# Fitting an antibody to a SinR family protein

An asparagine sits in a loop of our target, a SinR family protein from Microbacteriaceae, where all three heavy-chain binding loops of the starting antibody Fv meet it.

The target sequence: MAKYLLSYDLSSPVRNYDDLIKHLESTYGADGHVLESVWLIDSQDSIGDVRDAAREFIDANDKLMVVALKENVGHRWATANLDSVSRWFKGH

The starting Fv: VH: EVQLVESGGGLVQPGGSLRLSCAASGFTFTRIVASWVRQAPGKGLEWVSLINDYIKETYYADSVKGRFTISRDNSKNTLYLQMNSLRAEDTAVYYCARTGNRYSSTGLDVWGQGTLVTVSS VL: DIQMTQSPSSLSASVGDRVTITCQASQDIRYYLNWYQQKPGKAPKLLIYDASNLQTGVPSRFSGSGSGTDFTFTISSLQPEDIATYYCQQDATIPVTFGQGTKVEIK

A model of the two together, with the target as the first chain:
């Protein structure tokens, strides 16, 4: 299992992005949706596979990044007015 | 069943105001892409306004910009069109319509029945 | 703004005829074109999205093709229930724009 941070900027005026949201929820779990455009992901998939699967649900003007979190160290986080990040790490 | 139902149309004098409502049912309404589209008697379809909750933006046709405001109540499954400084040329049936996602369609795939707005002295 | 021009403005055909309506965009809109049917007194109904995709529940006699600026909508065998006005619509750019409509009647 590897842990990722996925984030996007969505910019198409007419596009309904519900299919992107549903893809991420069903594949990686809704509990990782920690901010409006930010997801924590725990997956057997490679970083490239995570990116490629999400890419199917965005348009050419949309932006997406996936960043791998470091393995074999205790994860650290600091948040304000948000408890979903600590909950996610405790469950993963 | 997925439905949109408009209300709030009626007769109003030039310079007046109306607020149209569009109630949604039968689908998840946490975020939406939706439009108001109008049709003057005997005429074609004219796009009026669009809200896209995924990018937090609203858009307007030039003919209504500055006079009309599209909005949504986060606590309700309801879309609004506030129409101010109404003119005779705003007389039309007003439809609300939803933009579908790629699993259903990317067009305006659900329409309400329309509500008539008449602007007349 | 992108202008959408439909041809013809109206047509009359017999049951069973092949009906073709064209739509021309004033700028390249790739495949971002939809087709709607509107029967008298009713709201429009989506038939075709993204130029060529048939909406769920729409009969297979309806089809669309084209890309760029030139698009075609076809009814392969006109039925009595197909009496309506048909509109093309681009959603490539804001403002969203419709064609002027094509009224289809039975002879």
């Amino acid at each position: 299992m590897a842990k990722y941070l996925l984030s996007y900027d969505l910019s198409s005026p007419v596009r309904n992005y519900d299919d992107l949201i549903k893809h991420l929820e069903s594949t990686y779990g809704a509990d990782g949706h920690v901010l409006e455009s930010v997801w924590l992901i725990d997956s057997q998939d490679s970083i490239g596979d995570v990116r490629d699967a999400a890419r199917e649900f965005i348009d050419a003007n949309d932006k997406l990044m996936v960043v791998a979190l470091k393995e074999n160290v205790g994860h650290r986080w600091a948040t304000a007015n948000l408890d979903s990040v600590s909950r996610w790490f405790k469950g993963h | 069943e997925v439905q949109l139902v408009e209300s709030g149309g009626g007769l109003v004098q030039p310079g007046g105001s109306l607020r149209l409502s569009c109630a949604a049912s039968g689908f998840t309404f946490t975020r939406i892409v939706a439009s108001w589209v109008r049709q003057a008697p005997g005429k074609g379809l004219e796009w009026v306004s669009l809200i896209n909750d995924y990018i937090k933006e609203t858009y307007y046709a030039d003919s209504v910009k500055g006079r009309f405001t599209i909005s949504r109540d986060n606590s309700k499954n309801t879309l609004y069109l506030q129409m101010n400084s109404l003119r005779a040329e705003d007389t039309a049936v007003y439809y609300c319509a939803r933009t579908g996602n790629r699993y259903s369609s990317t067009g305006l795939d659900v329409w309400g029945q329309g509500t008539l707005v008449t602007v007349s002295s | 703004d992108i202008q959408m021009t439909q041809s013809p403005s109206s047509l009359s055909a017999s049951v069973g005829d092949r009906v073709t309506i064209t739509c021309q965009a004033s700028q390249d809109i790739r495949y971002y074109l939809n087709w709607y049917q509107q029967k008298p007194g009713k709201a429009p109904k989506l038939l075709i999205y993204d130029a060529s995709n048939l909406q769920t529940g729409v009969p297979s006699r309806f089809s669309g093709s084209g890309s760029g600026t030139d698009f075609t909508f076809t009814i392969s065998s006109l039925q009595p229930e197909d009496i309506a006005t048909y509109y093309c619509q681009q959603d490539a750019t804001i403002p969203v724009t419709f064609g002027q409509g094509t009224k289809v009647e039975i002879k």

That asparagine is N16. Antibody residues are marked heavy or light, while unmarked ones are the target's, and numbering runs sequentially along each chain rather than by an antibody scheme. Every structure and binding outcome here is a prediction, with no experiment behind it.

A script chooses each candidate's swaps and applies them to the template, the best design so far.

## Heavy Y54->H + N101->Q + R102->K

What happens when three residues give way to chemical relatives? Heavy Y54 hydrogen-bonds to N16 and lies against Y17, D18 and I21. Heavy N101 touches N16 and D19 and bonds to D18, while heavy R102 sits near the similarly positive R15.

Predicted affinity falls. The histidine keeps the N16 bond and adds one to Y17's backbone but misses I21, and the glutamine bonds only to N16. The lost coverage may outweigh the new bonds.

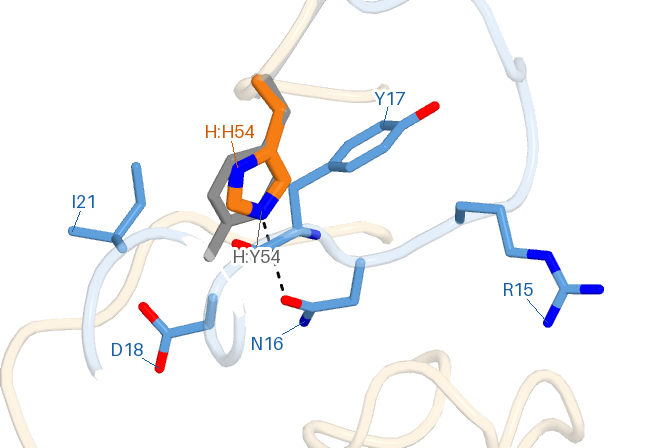
Heavy Y54->H beside N16, Y17, D18 and I21, with the old side chain gray, the new one orange and target residues blue. Throughout, dashed lines are the polar contacts of just the one model drawn; the text counts only contacts that most of the models share.

## Heavy Y54->V + T99->I + N101->Y

Can the residues around N16 be reshaped? Heavy Y54 and heavy N101 both touch it, and heavy T99 offers it a backbone hydrogen bond.

These swaps are predicted to diminish binding. No reliable complex emerges, so contacts cannot explain why, though losing the ring at heavy 54 could contribute.

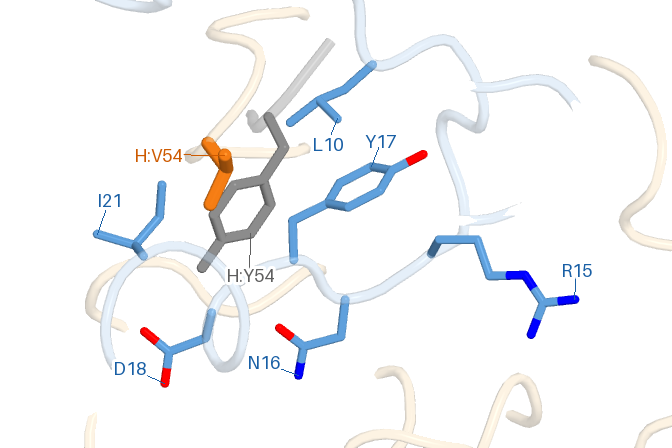
Heavy Y54->V near N16, Y17, D18 and I21.

## Heavy V33->S + heavy Y103->F + light D91->M

How do changes in polarity play out? Heavy V33 rests against N16, heavy Y103 against D19 and F57, and light D91 against V14.

Predicted binding is much weaker, and the antibody's placement becomes uncertain. Serine offers less nonpolar surface than valine, but any of the swaps could be responsible.

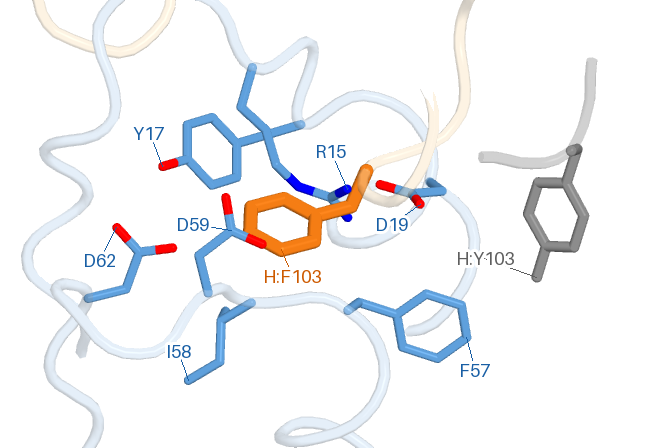
Heavy Y103->F, overlaid on the template's pose, near D19 and F57.

## Heavy Y54->F + N101->T + Y103->H

Does the site suit slightly smaller side chains? Heavy Y54 hydrogen-bonds to N16, heavy N101 bonds to D18, and heavy Y103 leans on D19 and F57.

Predicted affinity rises, and this candidate becomes the template. Phenylalanine still covers N16 through D18 and I21, threonine touches N16, D18 and D19, and histidine hydrogen-bonds to D19 while staying against F57. Heavy R31 also trades its E36 salt bridge for bridges to D18 and E25. Better pairing with these acidic helix residues plausibly drives the gain.

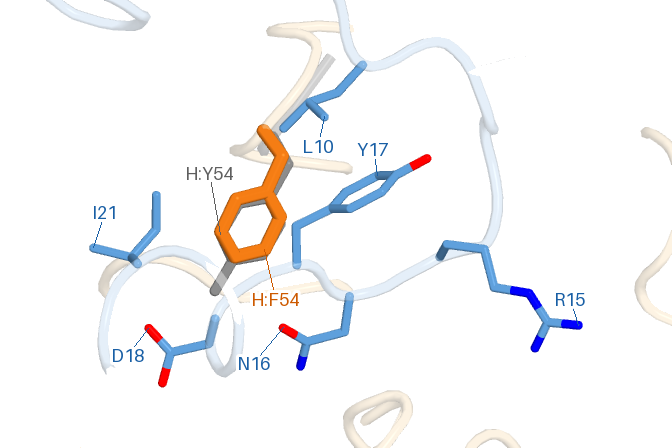
Heavy Y54->F beside N16, Y17, D18 and I21.

## Heavy I55->L + heavy H103->T + light A92->L

What do two leucines and a threonine bring? Heavy I55 touches L10 and S11, heavy H103 bonds to D19 and meets F57, and light A92 has no lasting contact.

The set is predicted to be harmless, with no clear gain, so the template stays. Heavy L55 also reaches S12 and Y17, threonine preserves the D19 bonds, and light L92 grazes V14. The replacements seem to do much the same jobs.

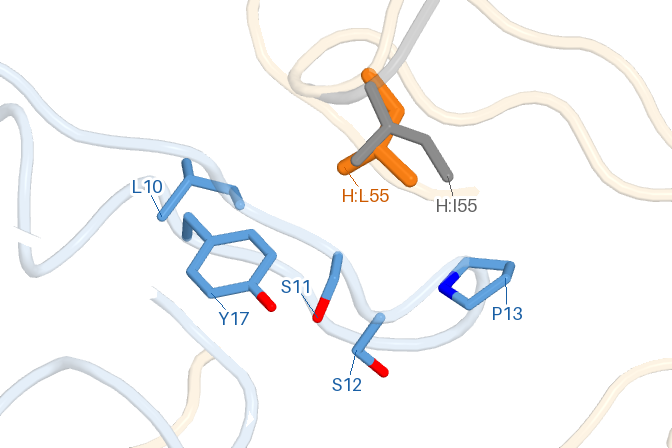
Heavy I55->L next to L10, S11, S12 and Y17.

## Heavy V33->Y + L50->Y + H103->Q

How do aromatic rings fare against the target loop? Heavy V33 meets N16 and heavy L50 meets V14, while heavy H103 engages D19 and F57.

The modelled interaction gets far weaker, with no dependable pose. Two bulky tyrosines may crowd a loop that fits against smaller aliphatic groups.

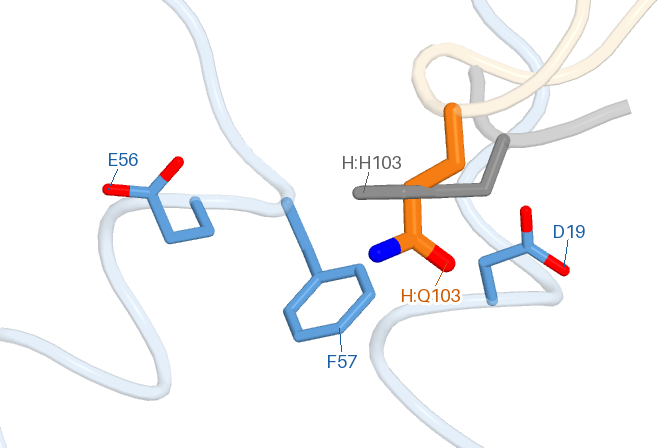
Heavy H103->Q with D19, E56 and F57.

## Heavy I55->L + R102->I + H103->T

What if the earlier heavy leucine and threonine swaps come with the removal of a charge? Heavy I55 touches L10 and S11, and heavy H103 bonds to D19. In this template, heavy R102 forms a salt bridge with D59, touches F57 and bonds to E56's backbone.

Predicted binding is about unchanged, and the template is kept. The new isoleucine nestles among R15, Y17, F57 and I58, with a backbone bond to N16. This may compensate for the missing salt bridge.

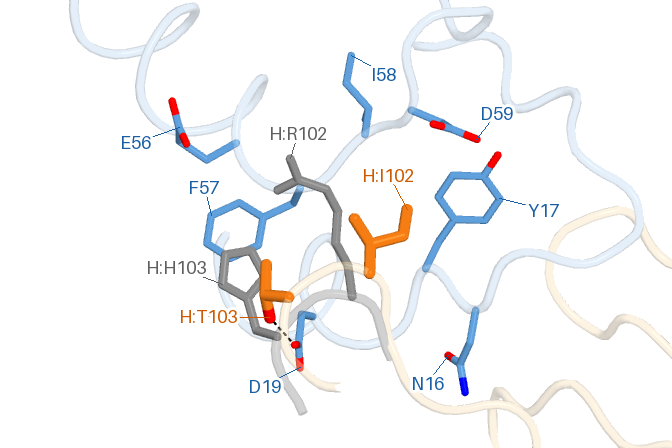
Heavy R102->I + H103->T among N16, Y17, D19, F57, I58 and D59.

## Heavy V33->T + heavy I55->W + light Y32->W

What comes of a threonine and two tryptophans? Heavy V33 contacts N16, heavy I55 contacts L10 and S11, and light Y32 lies along R15 while bonding to D59.

Predicted affinity falls sharply. Without a trustworthy structure the cause is open: the large rings may not fit, or the hydroxyl may be unwelcome at heavy 33.

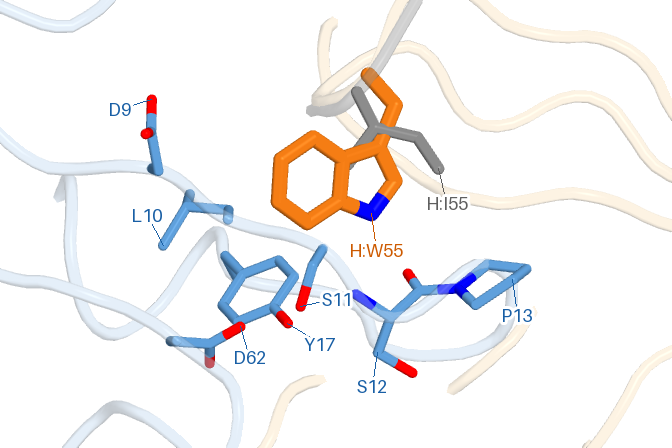
Heavy I55->W, overlaid on the template's pose, near L10, S11 and S12.

## Heavy L50->M + N52->T + T106->R

Can other side chains follow the loop from S12 to R15? Heavy N52 hydrogen-bonds to the backbone of S12, P13 and R15. Heavy L50 touches V14, and heavy T106 brushes R15.

The combination is predicted to be very harmful, and its binding geometry is unresolved. Asparagine's amide can donate and accept several bonds at once, an arrangement the shorter threonine probably cannot reproduce.

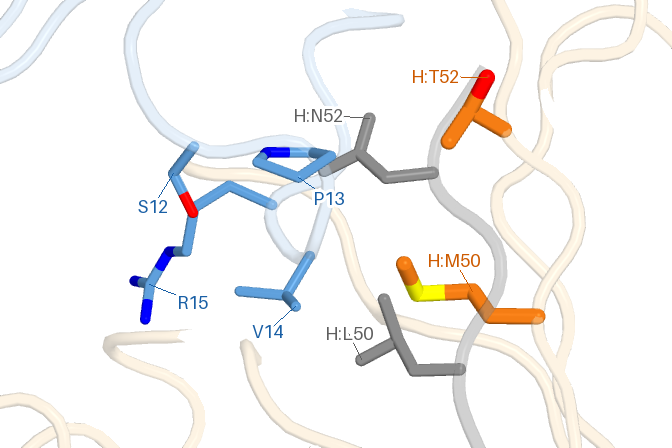
Heavy N52->T + L50->M along S12, P13, V14 and R15.

## Heavy R102->K + heavy L108->K + light Y32->R

Is more positive charge useful? Heavy R102 engages E56, F57 and D59, light Y32 meets R15 and D59, and heavy L108 makes no consistent contact.

Together the swaps are predicted to boost binding, and all enter the template. Light R32 now supplies the D59 salt bridge and bonds to S12, despite lying near R15. Heavy K102 touches R15 and F57, bonds to the backbones of E56 and I58, and reaches D19 through its own backbone. This division of labor may explain the gain, since heavy K108 still lacks a steady partner.

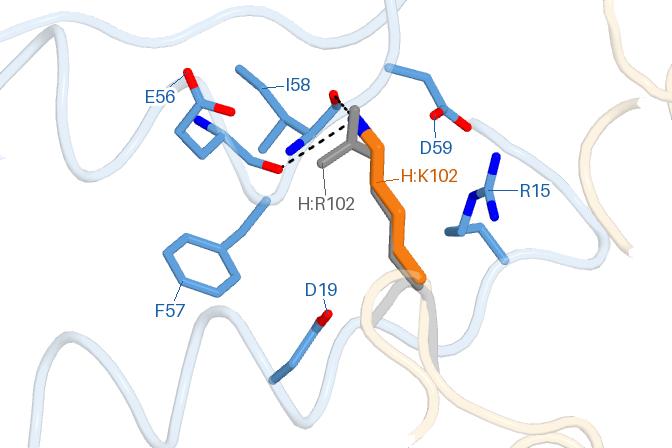
Heavy R102->K among R15, D19, E56, F57, I58 and D59.

## Heavy R31->L + F54->M + K56->D

What about less positive charge, plus a flexible chain in place of a ring? Heavy R31 pairs with D18 and E25, heavy K56 pairs with E36, and heavy F54 covers N16 through D18.

Predicted binding is far weaker, with no credible pose. A likely cause is that neither replacement for the basic residues can keep their salt bridges, and aspartate could repel E36.

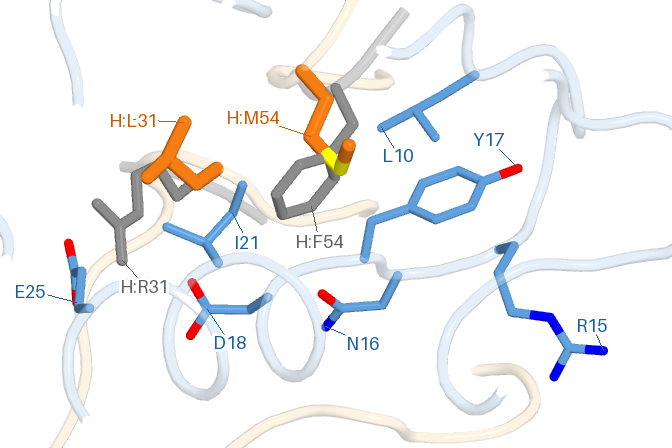
Heavy F54->M + R31->L, overlaid on the template's pose, near N16, D18, I21 and E25.

## Heavy V33->S + Y59->F + G100->D

How does the loop respond to redistributed polar groups? Heavy V33 touches V14 and N16, heavy Y59 rests on P13, and heavy G100 just reaches N16.

This candidate is predicted to diminish binding greatly. Its contacts cannot be read reliably, but serine may cover V14 poorly, and aspartate adds bulk and charge where glycine has neither.

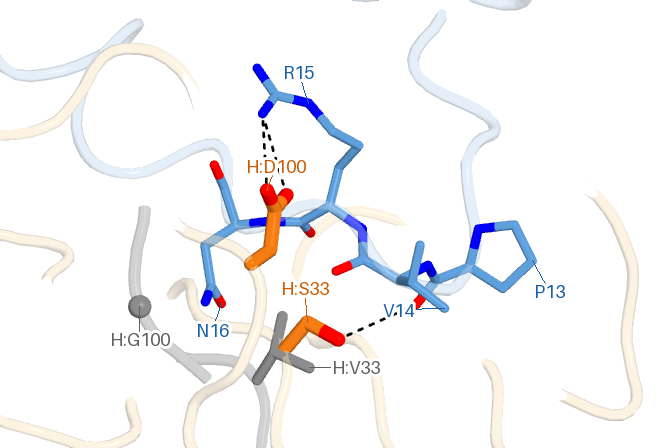
Heavy V33->S + G100->D beside P13, V14, R15 and N16.

## Heavy V33->T + heavy G100->N + light R32->Y

Do neutral polar side chains suit these positions? Heavy V33 meets V14 and N16, heavy G100 skims N16, and light R32 engages S12 and D59.

The modelled interaction gets much weaker. Threonine keeps V14 and bonds to R15's backbone, but neither new heavy residue holds N16. The restored tyrosine gives up the salt bridge and the S12 bond, and heavy K102 loses R15 and D19. The damage appears to be spread across several loops.

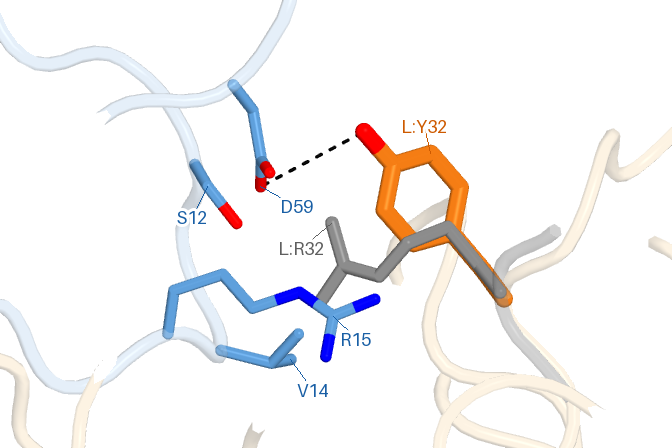
Light R32->Y with S12, V14, R15 and D59.

## Heavy G107->E + heavy D109->A + light A92->L

Does it matter what sits at positions without a partner? Heavy G107, heavy D109 and light A92 all lack a stable target contact.

The trio is predicted to be helpful and joins the template. Heavy E107 hydrogen-bonds to N16 and forms a salt bridge with K22, which plausibly outweighs its closeness to the negative D18. Heavy A109 gains no contact and light L92 only brushes P13, though their contributions cannot be separated out.

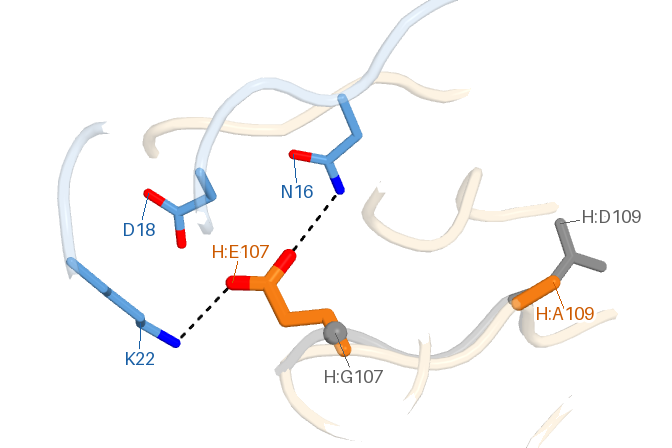
Heavy G107->E + D109->A with N16, D18 and K22.

## Heavy F54->I + heavy I55->D + light R30->N

What follows from remodelling a hydrophobic pair and shortening an arginine? Heavy F54 covers N16 through D18 and I21, heavy I55 touches L10 and S11, and light R30 bonds to N61.

Predicted affinity falls steeply. Both new heavy residues make only glancing contacts, the N61 bond disappears, and heavy N52 lets go of S12 and R15. The hydrophobic pair may help seat that neighboring asparagine.

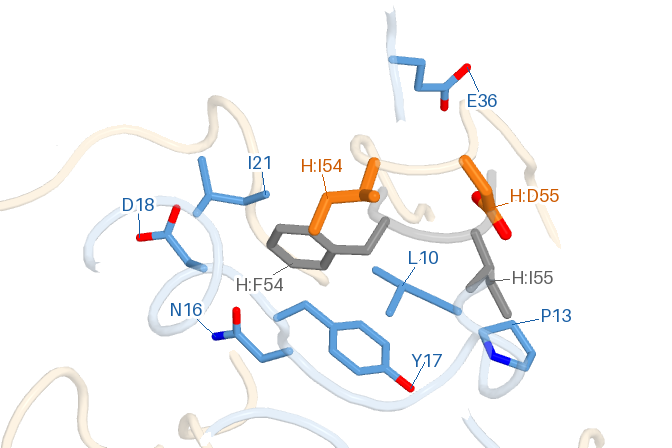
Heavy F54->I + I55->D near L10, P13, N16, I21 and E36.

## Heavy I55->S + K102->L + E107->D

Can shorter side chains serve here? Heavy I55 meets L10 and S11, heavy K102 bonds to D19, E56 and I58, and heavy E107 links N16 and K22.

The swaps are predicted to be strongly harmful. Serine loses steady contact, leucine retains only R15, and aspartate keeps K22 but misses N16. Reduced reach probably contributes. Lost charge alone is a doubtful explanation, since an earlier template tolerates isoleucine at heavy 102.

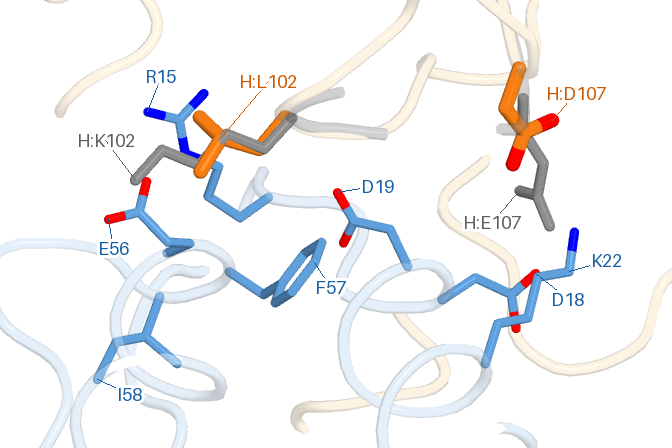
Heavy K102->L + E107->D among R15, D18, K22, E56 and F57.

## Heavy N52->I + heavy F54->M + light R30->Y

Can nonpolar surface stand in for hydrogen bonds? Heavy N52 holds the backbone of S12, P13 and R15, heavy F54 covers N16 through D18 and I21, and light R30 bonds to N61.

Predicted binding is much weaker, and no convincing complex appears. Isoleucine's side chain cannot hydrogen-bond, which may leave the loop's backbone unpaired, and losing the ring could add to the cost.

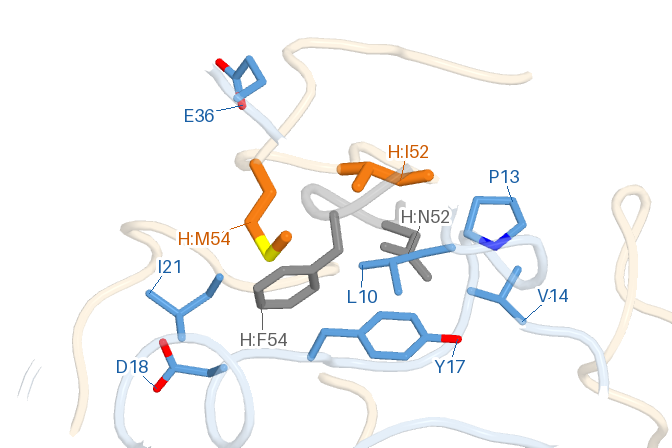
Heavy F54->M + N52->I near P13, V14, Y17, D18 and I21.

## The resulting design

The best design is the template established by heavy G107->E + heavy D109->A + light A92->L. It also carries heavy Y54->F + N101->T + Y103->H and heavy R102->K + heavy L108->K + light Y32->R. Its predicted binding is far stronger than the starting Fv's, and its interface is modelled with confidence.

Its sequence: VH: EVQLVESGGGLVQPGGSLRLSCAASGFTFTRIVASWVRQAPGKGLEWVSLINDFIKETYYADSVKGRFTISRDNSKNTLYLQMNSLRAEDTAVYYCARTGTKHSSTEKAVWGQGTLVTVSS VL: DIQMTQSPSSLSASVGDRVTITCQASQDIRYRLNWYQQKPGKAPKLLIYDASNLQTGVPSRFSGSGSGTDFTFTISSLQPEDIATYYCQQDLTIPVTFGQGTKVEIK

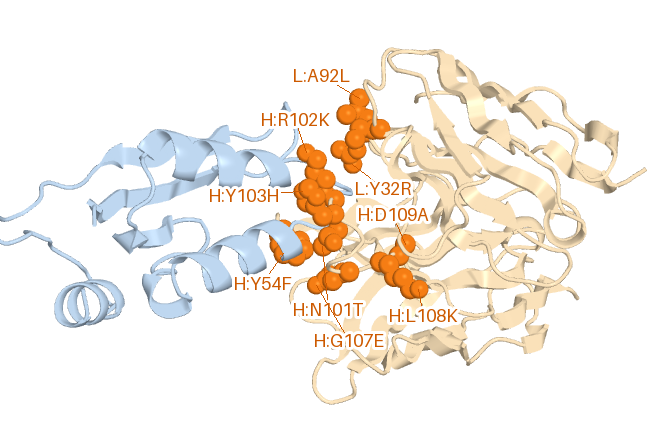
The whole final complex, with the target pale blue, the binder pale orange and side chains that differ from the start as orange spheres.

## What this target wants from a binder

Because swaps come in groups, preferences at single positions are inferences. Along the target loop, the predictions favor a close, largely nonpolar fit: valine at heavy 33, leucine at heavy 50, and isoleucine or leucine at heavy 55. They also favor an amide at heavy 52 to bond to the loop's backbone, and a ring at heavy 54 that spans N16 to I21, with no need for a hydroxyl.

Around that center, they favor complementary charges: heavy R31 for D18 and E25, heavy K56 for E36, light R32 for D59 and heavy E107 for K22. Heavy 103 suits a hydrogen-bonding partner for D19, such as histidine or threonine, and heavy 102 a side chain that reaches F57 and its neighbors, as lysine does.

The changes to avoid are those that accompany large predicted losses: polar or bulky replacements for heavy V33, removal of the heavy N52 amide or the heavy F54 ring, a side chain added at heavy G100, a small polar or very large residue at heavy 55, and loss of the positive charges facing the target's acids.